# Reading the interface of a minibinder against ribosomal RNA large subunit methyltransferase H

The surface covered by this 72-residue binder, on bacterial ribosomal RNA large subunit methyltransferase H, was a hydrophobic patch formed by helices and an adjoining loop, with arginines and tyrosines along its edges. All structures and outcomes here were predicted by a model, and experiments might show otherwise.

Target sequence: MIIYHGVGSFSRPCDRSVTSPGKLKAMIRVIAVGKMKDKRLAGLAEDYLRRLRPLAPVEIIELKDSTPEREDREMAARLGKGGGHTLVIAMDEKGDDVTSEGFARVLGRHGSVTLLIGGADGLGPQARAQARRTLRLSSMTFTHEMARVLLLEQVYRGFSILKGMPYHRA

Starting binder sequence: HDPRDRDPEYVKKLARELLGRVDEWDLDLLRYFLEEFQEVASDVEEDEGAREALEEVMARIRERIAELEAAQ

Predicted structure:
Amino acid sequence: MIIYHGVGSFSRPCDRSVTSPGKLKAMIRVIAVGKMKDKRLAGLAEDYLRRLRPLAPVEIIELKDSTPEREDREMAARLGKGGGHTLVIAMDEKGDDVTSEGFARVLGRHGSVTLLIGGADGLGPQARAQARRTLRLSSMTFTHEMARVLLLEQVYRGFSILKGMPYHRA
Amino acid sequence: HDPRDRDPEYVKKLARELLGRVDEWDLDLLRYFLEEFQEVASDVEEDEGAREALEEVMARIRERIAELEAAQ
């Protein structure tokens, strides 16, 4: 079995001393439509990704802004390439509420989780059909840049809970 | 170009939503939203309702930042 790190080197199969720690079981992908144009939001997103690096491999897949139909096709195609071994979660204002503890349990129970953030018109039907869960990020629509930052903050909080770490309070 | 930043009704709803989440945020998010609301305030300054909602959320954010900094 080939052990995958989200970023970086491969270990040889016979080198047990280099075998990755338990973090190999918590692969996170975020598939989002649009660019991070706001430098402050981009900085926040990068900062949460940096804090996540020792906790779990996190990959951001950024799709180009386009027509809603093309965005939907591209997202669905990207999900198809990811295989059927990931829990796909749609982020939607009409989705289920979840506590930070509940979200942490979802992140910790699955070896691979893929989180979807749509563009200005939301997620299309092909992408939605791939989601096993639909969760709510907020009770109202944020911009896609804000939604990405808030999602990454929630992922970091979830792993802080899983690892028994104090979440930054000051 | 998000025209919602100049829409007083959107700004009031955003301020109200975020007012309920202030206690959850770390200092980095609190500082981002304080700065963002200061910028948005000039865009909606002639709408009394939006101005009041922004003043309320900014005051709560400042209070929360002070609480967290004092605990350091």

The target's L41, L44, M146 and L150 supplied the helical part of the patch, and its loop from L137 to T143 presented F142. The binder laid its first helix along that loop and its second across the helical part. Between these two helices, binder D26 faced target Y48, R51 and Y167.

## 1. D5F + D28P

D5F + D28P was superior to the start by the score and became the best design so far. Binder D5, in a loop, had no steady partner, whereas F5 lay against target M146. In helix 2, D28 had touched target L44 and formed a salt bridge with R51, but sat near the like-charged D47. P28 only grazed L44. Binder W25 also gained contact with target L150. Added hydrophobic contact or relief of repulsion may have helped, but neither mutation was tested alone.

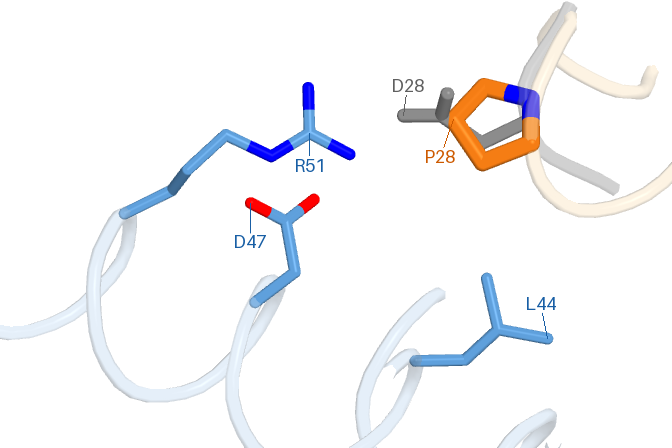
D28P beside target L44, D47 and R51, with the old side chain gray, the new one orange and target residues blue. These views use one predicted model apiece and draw its polar contacts as dashes; the text goes by what most predictions agree on, which may be fewer bonds.

## 2. E17K + D26N

By the score, E17K + D26N was far inferior to the best design so far and was dropped. In helix 1, E17 had hydrogen-bonded to the backbone of target S139 and touched F142, while K17 merely brushed T141. N26 kept the hydrogen bond to target Y48 and touched R169, but lost the Y167 hydrogen bond and the R51 salt bridge. A neutral amide cannot replace that charge pairing, though either mutation could have caused the decline.

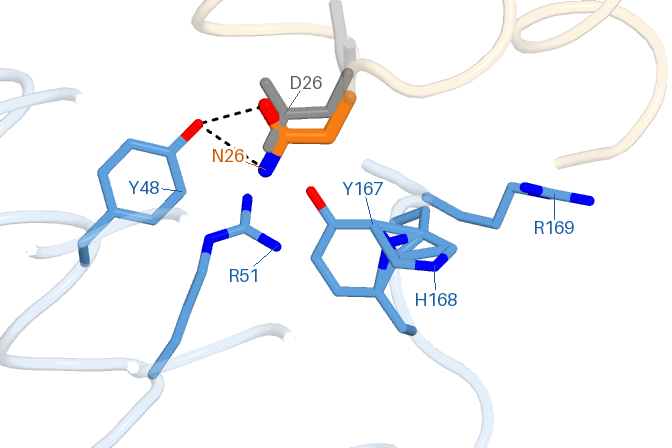
D26N with target Y48, R51, Y167, H168 and R169.

## 3. D26P

D26P alone proved far inferior by the score and was not kept. Proline rested against target E153, giving up the aspartate's bonds to Y48, Y167 and R51. Losing this polar network was the likely cost, although proline may also have strained the binder's loop.

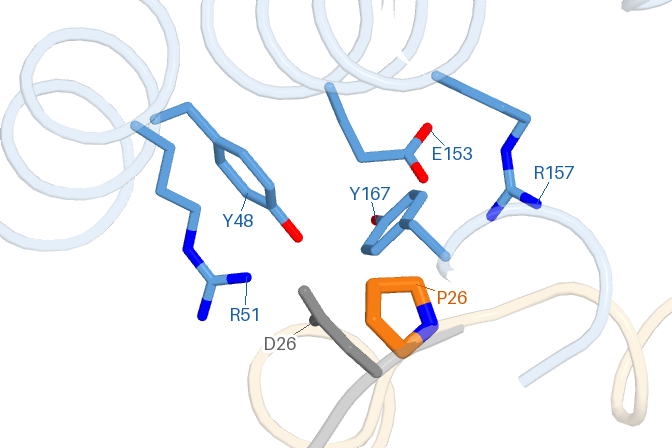
D26P among target Y48, R51, E153, R157 and Y167.

## 4. R21D + E24D

The pair R21D + E24D was far inferior by the score and was discarded. In helix 1, R21 had hydrogen-bonded to the backbone of target L137, and the backbone of E24 to target R157. The binder now adopted a different pose, with both aspartates scarcely reaching target R53. Because the whole pose changed, no single bond could be blamed.

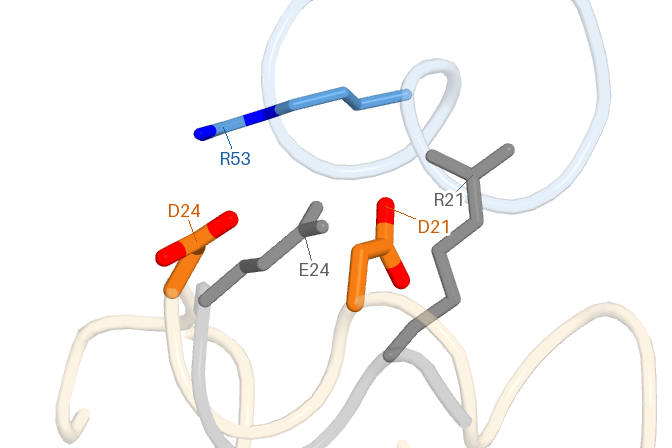
R21D + E24D near target R53, with the old binder laid onto the new pose.

## 5. E17L + Y32W

With E17L + Y32W, the design was inferior by the score and was set aside. L17 touched target M140 in place of S139 and F142, losing a hydrogen bond. In helix 2, W32 met the same target residues as tyrosine had: R40, L41, L44 and M146. Binder R4 gained contacts with target T141 and F142, while binder E39 lost its salt bridge to target R40. The lost polar bonds may have outweighed the gains.

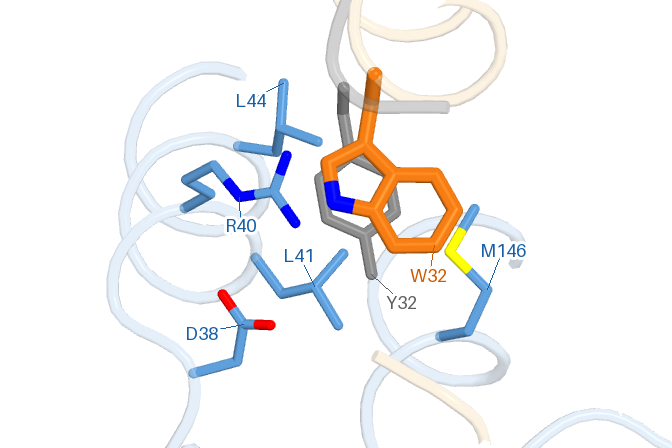
Y32W against target D38, R40, L41, L44 and M146.

## 6. Y32L + E36W

Y32L + E36W, both in helix 2, came out inferior by the score and went no further. L32 retained the tyrosine's neighbors. E36 had formed a salt bridge with target R40 while lying near the like-charged D38, and W36 instead leaned on target F142 and M146. Binder F33 gained contact with target L150 as binder W25 lost it. These mixed changes offered no clear explanation.

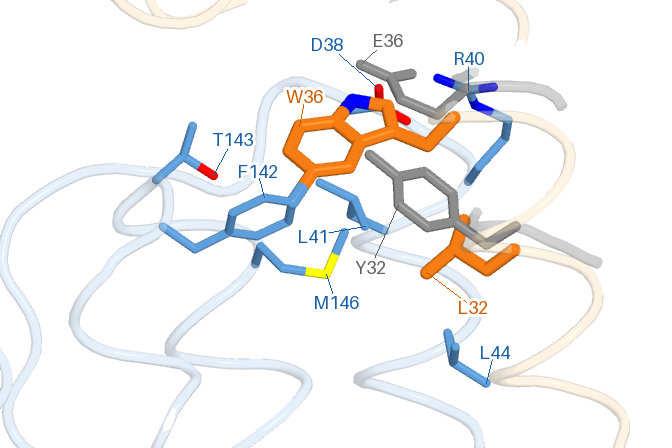
Y32L + E36W with target residues including D38, R40, F142 and M146.

## 7. R21W + E39G

R21W + E39G left the score about level, so the best design so far stood. W21 exchanged the arginine's hydrogen bond for contact with target L137, S138, F142 and L150. In helix 2, G39 gave up the salt bridge to target R40. A gain may have offset a loss, or both mutations may have mattered little.

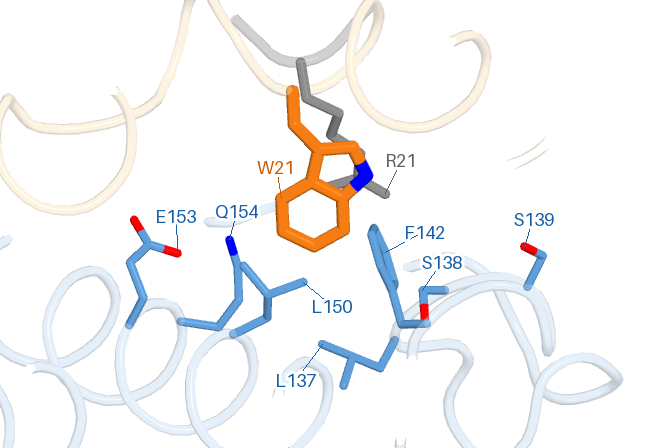
R21W beside target residues including L137, S138, F142 and L150.

## 8. Y10D + E17W

Y10D + E17W was comparable by the score and was not carried forward. In helix 1, Y10 had skimmed target T141, F142 and T143, whereas D10 had no lasting contact. W17 traded the hydrogen bond to target S139 for one to S138 and lay against M140 and F142, which may have been an equivalent way to hold that loop.

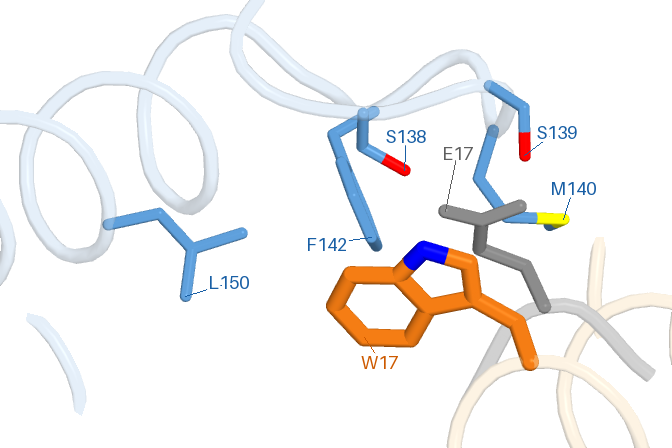
E17W with target S138, S139, M140, F142 and L150.

## 9. R4A + E35D

The score hardly moved with R4A + E35D, and neither was kept. Alanine removed the binder loop's faint contacts through R4 with target T141, F142 and T143. In helix 2, the shorter D35 only just reached target R40 and lost the salt bridge, suggesting that this bridge contributed little.

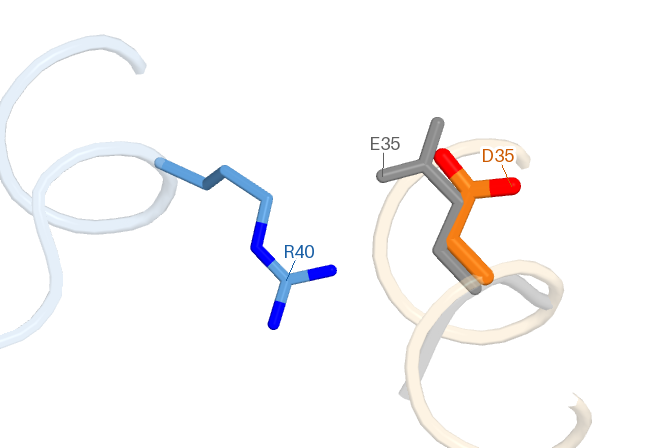
E35D next to target R40.

## 10. Y32N

The single mutation Y32N was far inferior by the score and was rejected. Tyrosine had spanned target R40, L41, L44 and M146, but asparagine reached only L44. Binder W25 also lost contact with target L150. A small polar side chain probably left this hydrophobic patch poorly covered.

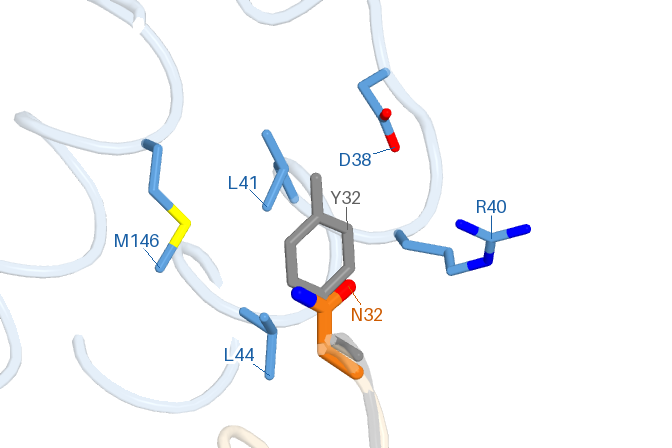
Y32N facing target D38, R40, L41, L44 and M146.

## 11. L18V

L18V was far superior by the score and joined D5F + D28P in the best design so far. Both leucine and valine touched target F142 from helix 1. The differences lay nearby: binder L14 gained contact with target T141 and binder W25 with F142, while binder E17 no longer pressed against target S139. The smaller valine may have let its neighbors settle more closely around the target loop.

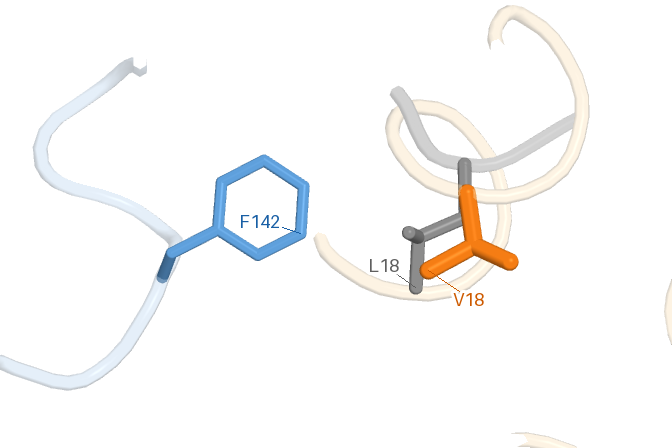
L18V beside target F142.

## 12. Y32D

Against this new best design, Y32D was far inferior by the score and was dropped. The binder could not be placed reliably, so no new contacts could be assigned. A short, charged side chain was presumably ill suited to target L41, L44 and M146, which tyrosine had covered.

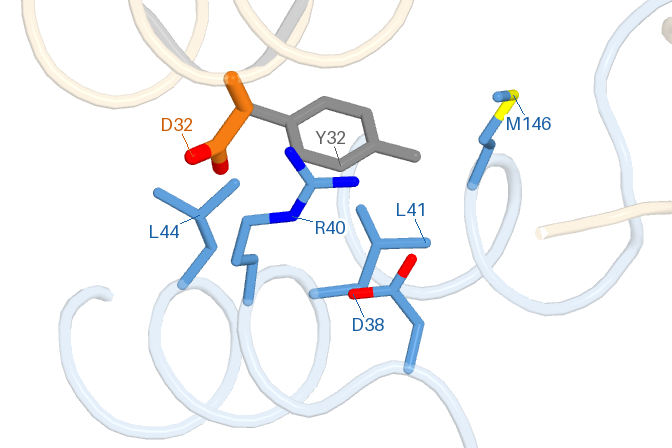
Y32D laid onto the earlier design's pose, with target D38, R40, L41, L44 and M146.

## 13. E24R + E36L

E24R + E36L was superior by the score, and both mutations were carried forward. R24 kept the hydrogen bond to target R157, which used the binder's backbone. L36 lightly touched target M146, giving up both the R40 salt bridge and the like-charge approach to D38. Binder R21 lost its hydrogen bond to target L137. Removing repulsion may have helped, but the two mutations' effects were not separated.

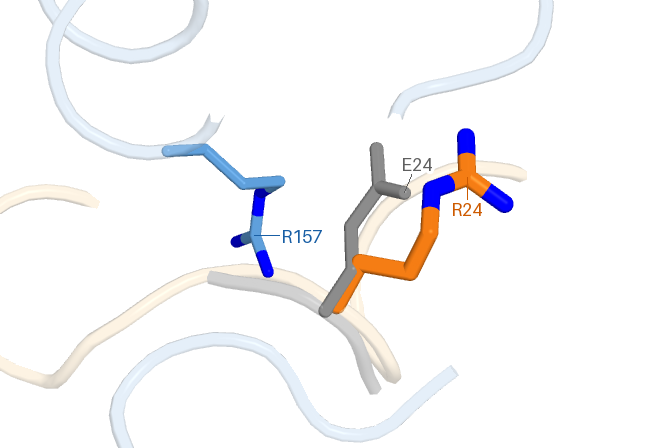
E24R near target R157.

## 14. K13R

K13R made no clear difference to the score and was not retained. In helix 1, lysine and arginine each made only glancing contact with target T141, consistent with a peripheral position.

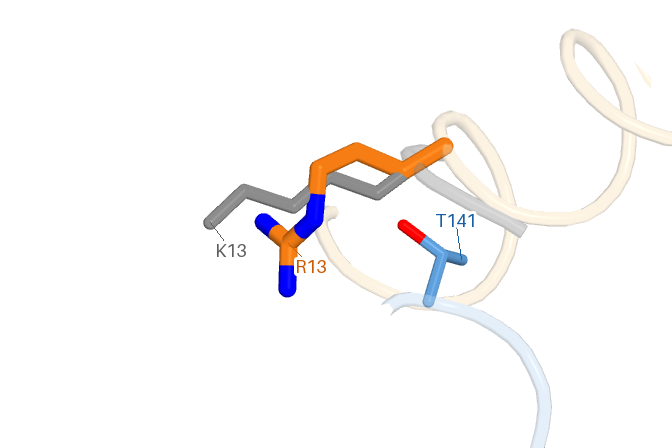
K13R alongside target T141.

## 15. E39S

By the score, E39S was on a par with the best design so far, which stayed unchanged. Serine lost the salt bridge to target R40. Binder R24 gained a hydrogen bond to target S100 but approached the like-charged R157, while binder R64 moved clear of target R169 and binder W25 left target F142. As in design 7, the bridge from position 39 appeared dispensable.

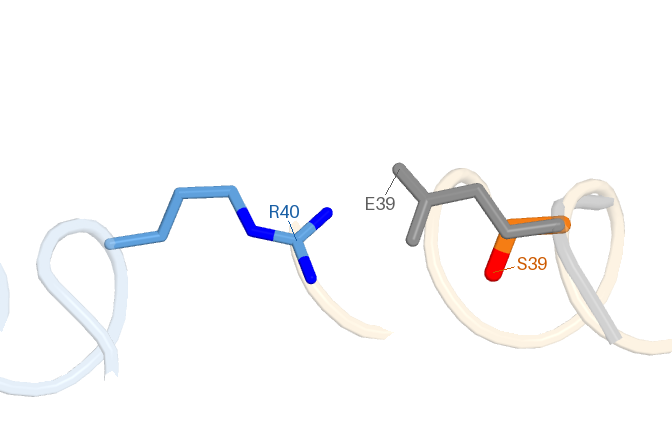
E39S opposite target R40.

## What this target wanted from a binder

The best overall was design 13, carrying D5F + L18V + E24R + D28P + E36L. It was far superior to the start by the score, and its interface was predicted with confidence.

Final binder sequence: HDPRFRDPEYVKKLAREVLGRVDRWDLPLLRYFLELFQEVASDVEEDEGAREALEEVMARIRERIAELEAAQ

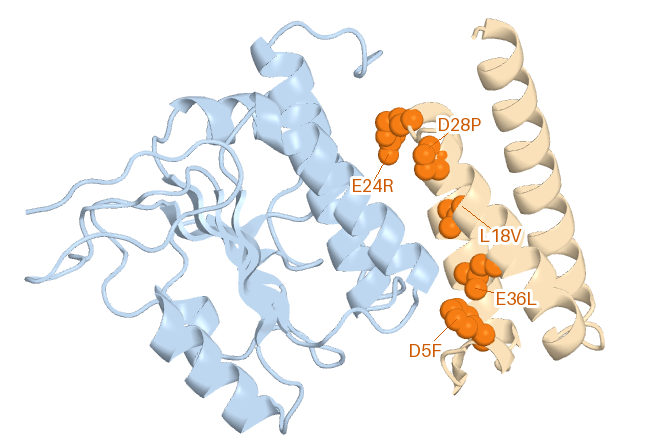
The final complex, with the target pale blue, the binder pale orange and side chains that differ from the start as orange spheres.

The predictions favored two anchors on the binder: an aspartate at 26, bonding to target Y48, R51 and Y167, and a tyrosine at 32, covering target R40, L41 and L44. Proline at 26 and asparagine or aspartate at 32 were the clearest things to avoid. Designs with asparagine at 26, or leucine or tryptophan at 32, also fell behind, though each carried a second mutation. Aspartates placed together at 21 and 24 were strongly disfavored too.

Around target F142, the predictions favored a close hydrophobic fit, with valine preferred to leucine at binder position 18, flanked by L14, W25 and F33. Binder F5 and L29 extended this cover to target M146 and L150. Salt bridges to target R40 from binder positions 35 and 39 seemed optional. The acids at 28 and 36, each near a target aspartate, were removed in favored pairs of mutations, suggesting that a salt bridge beside a like charge added little to predicted binding.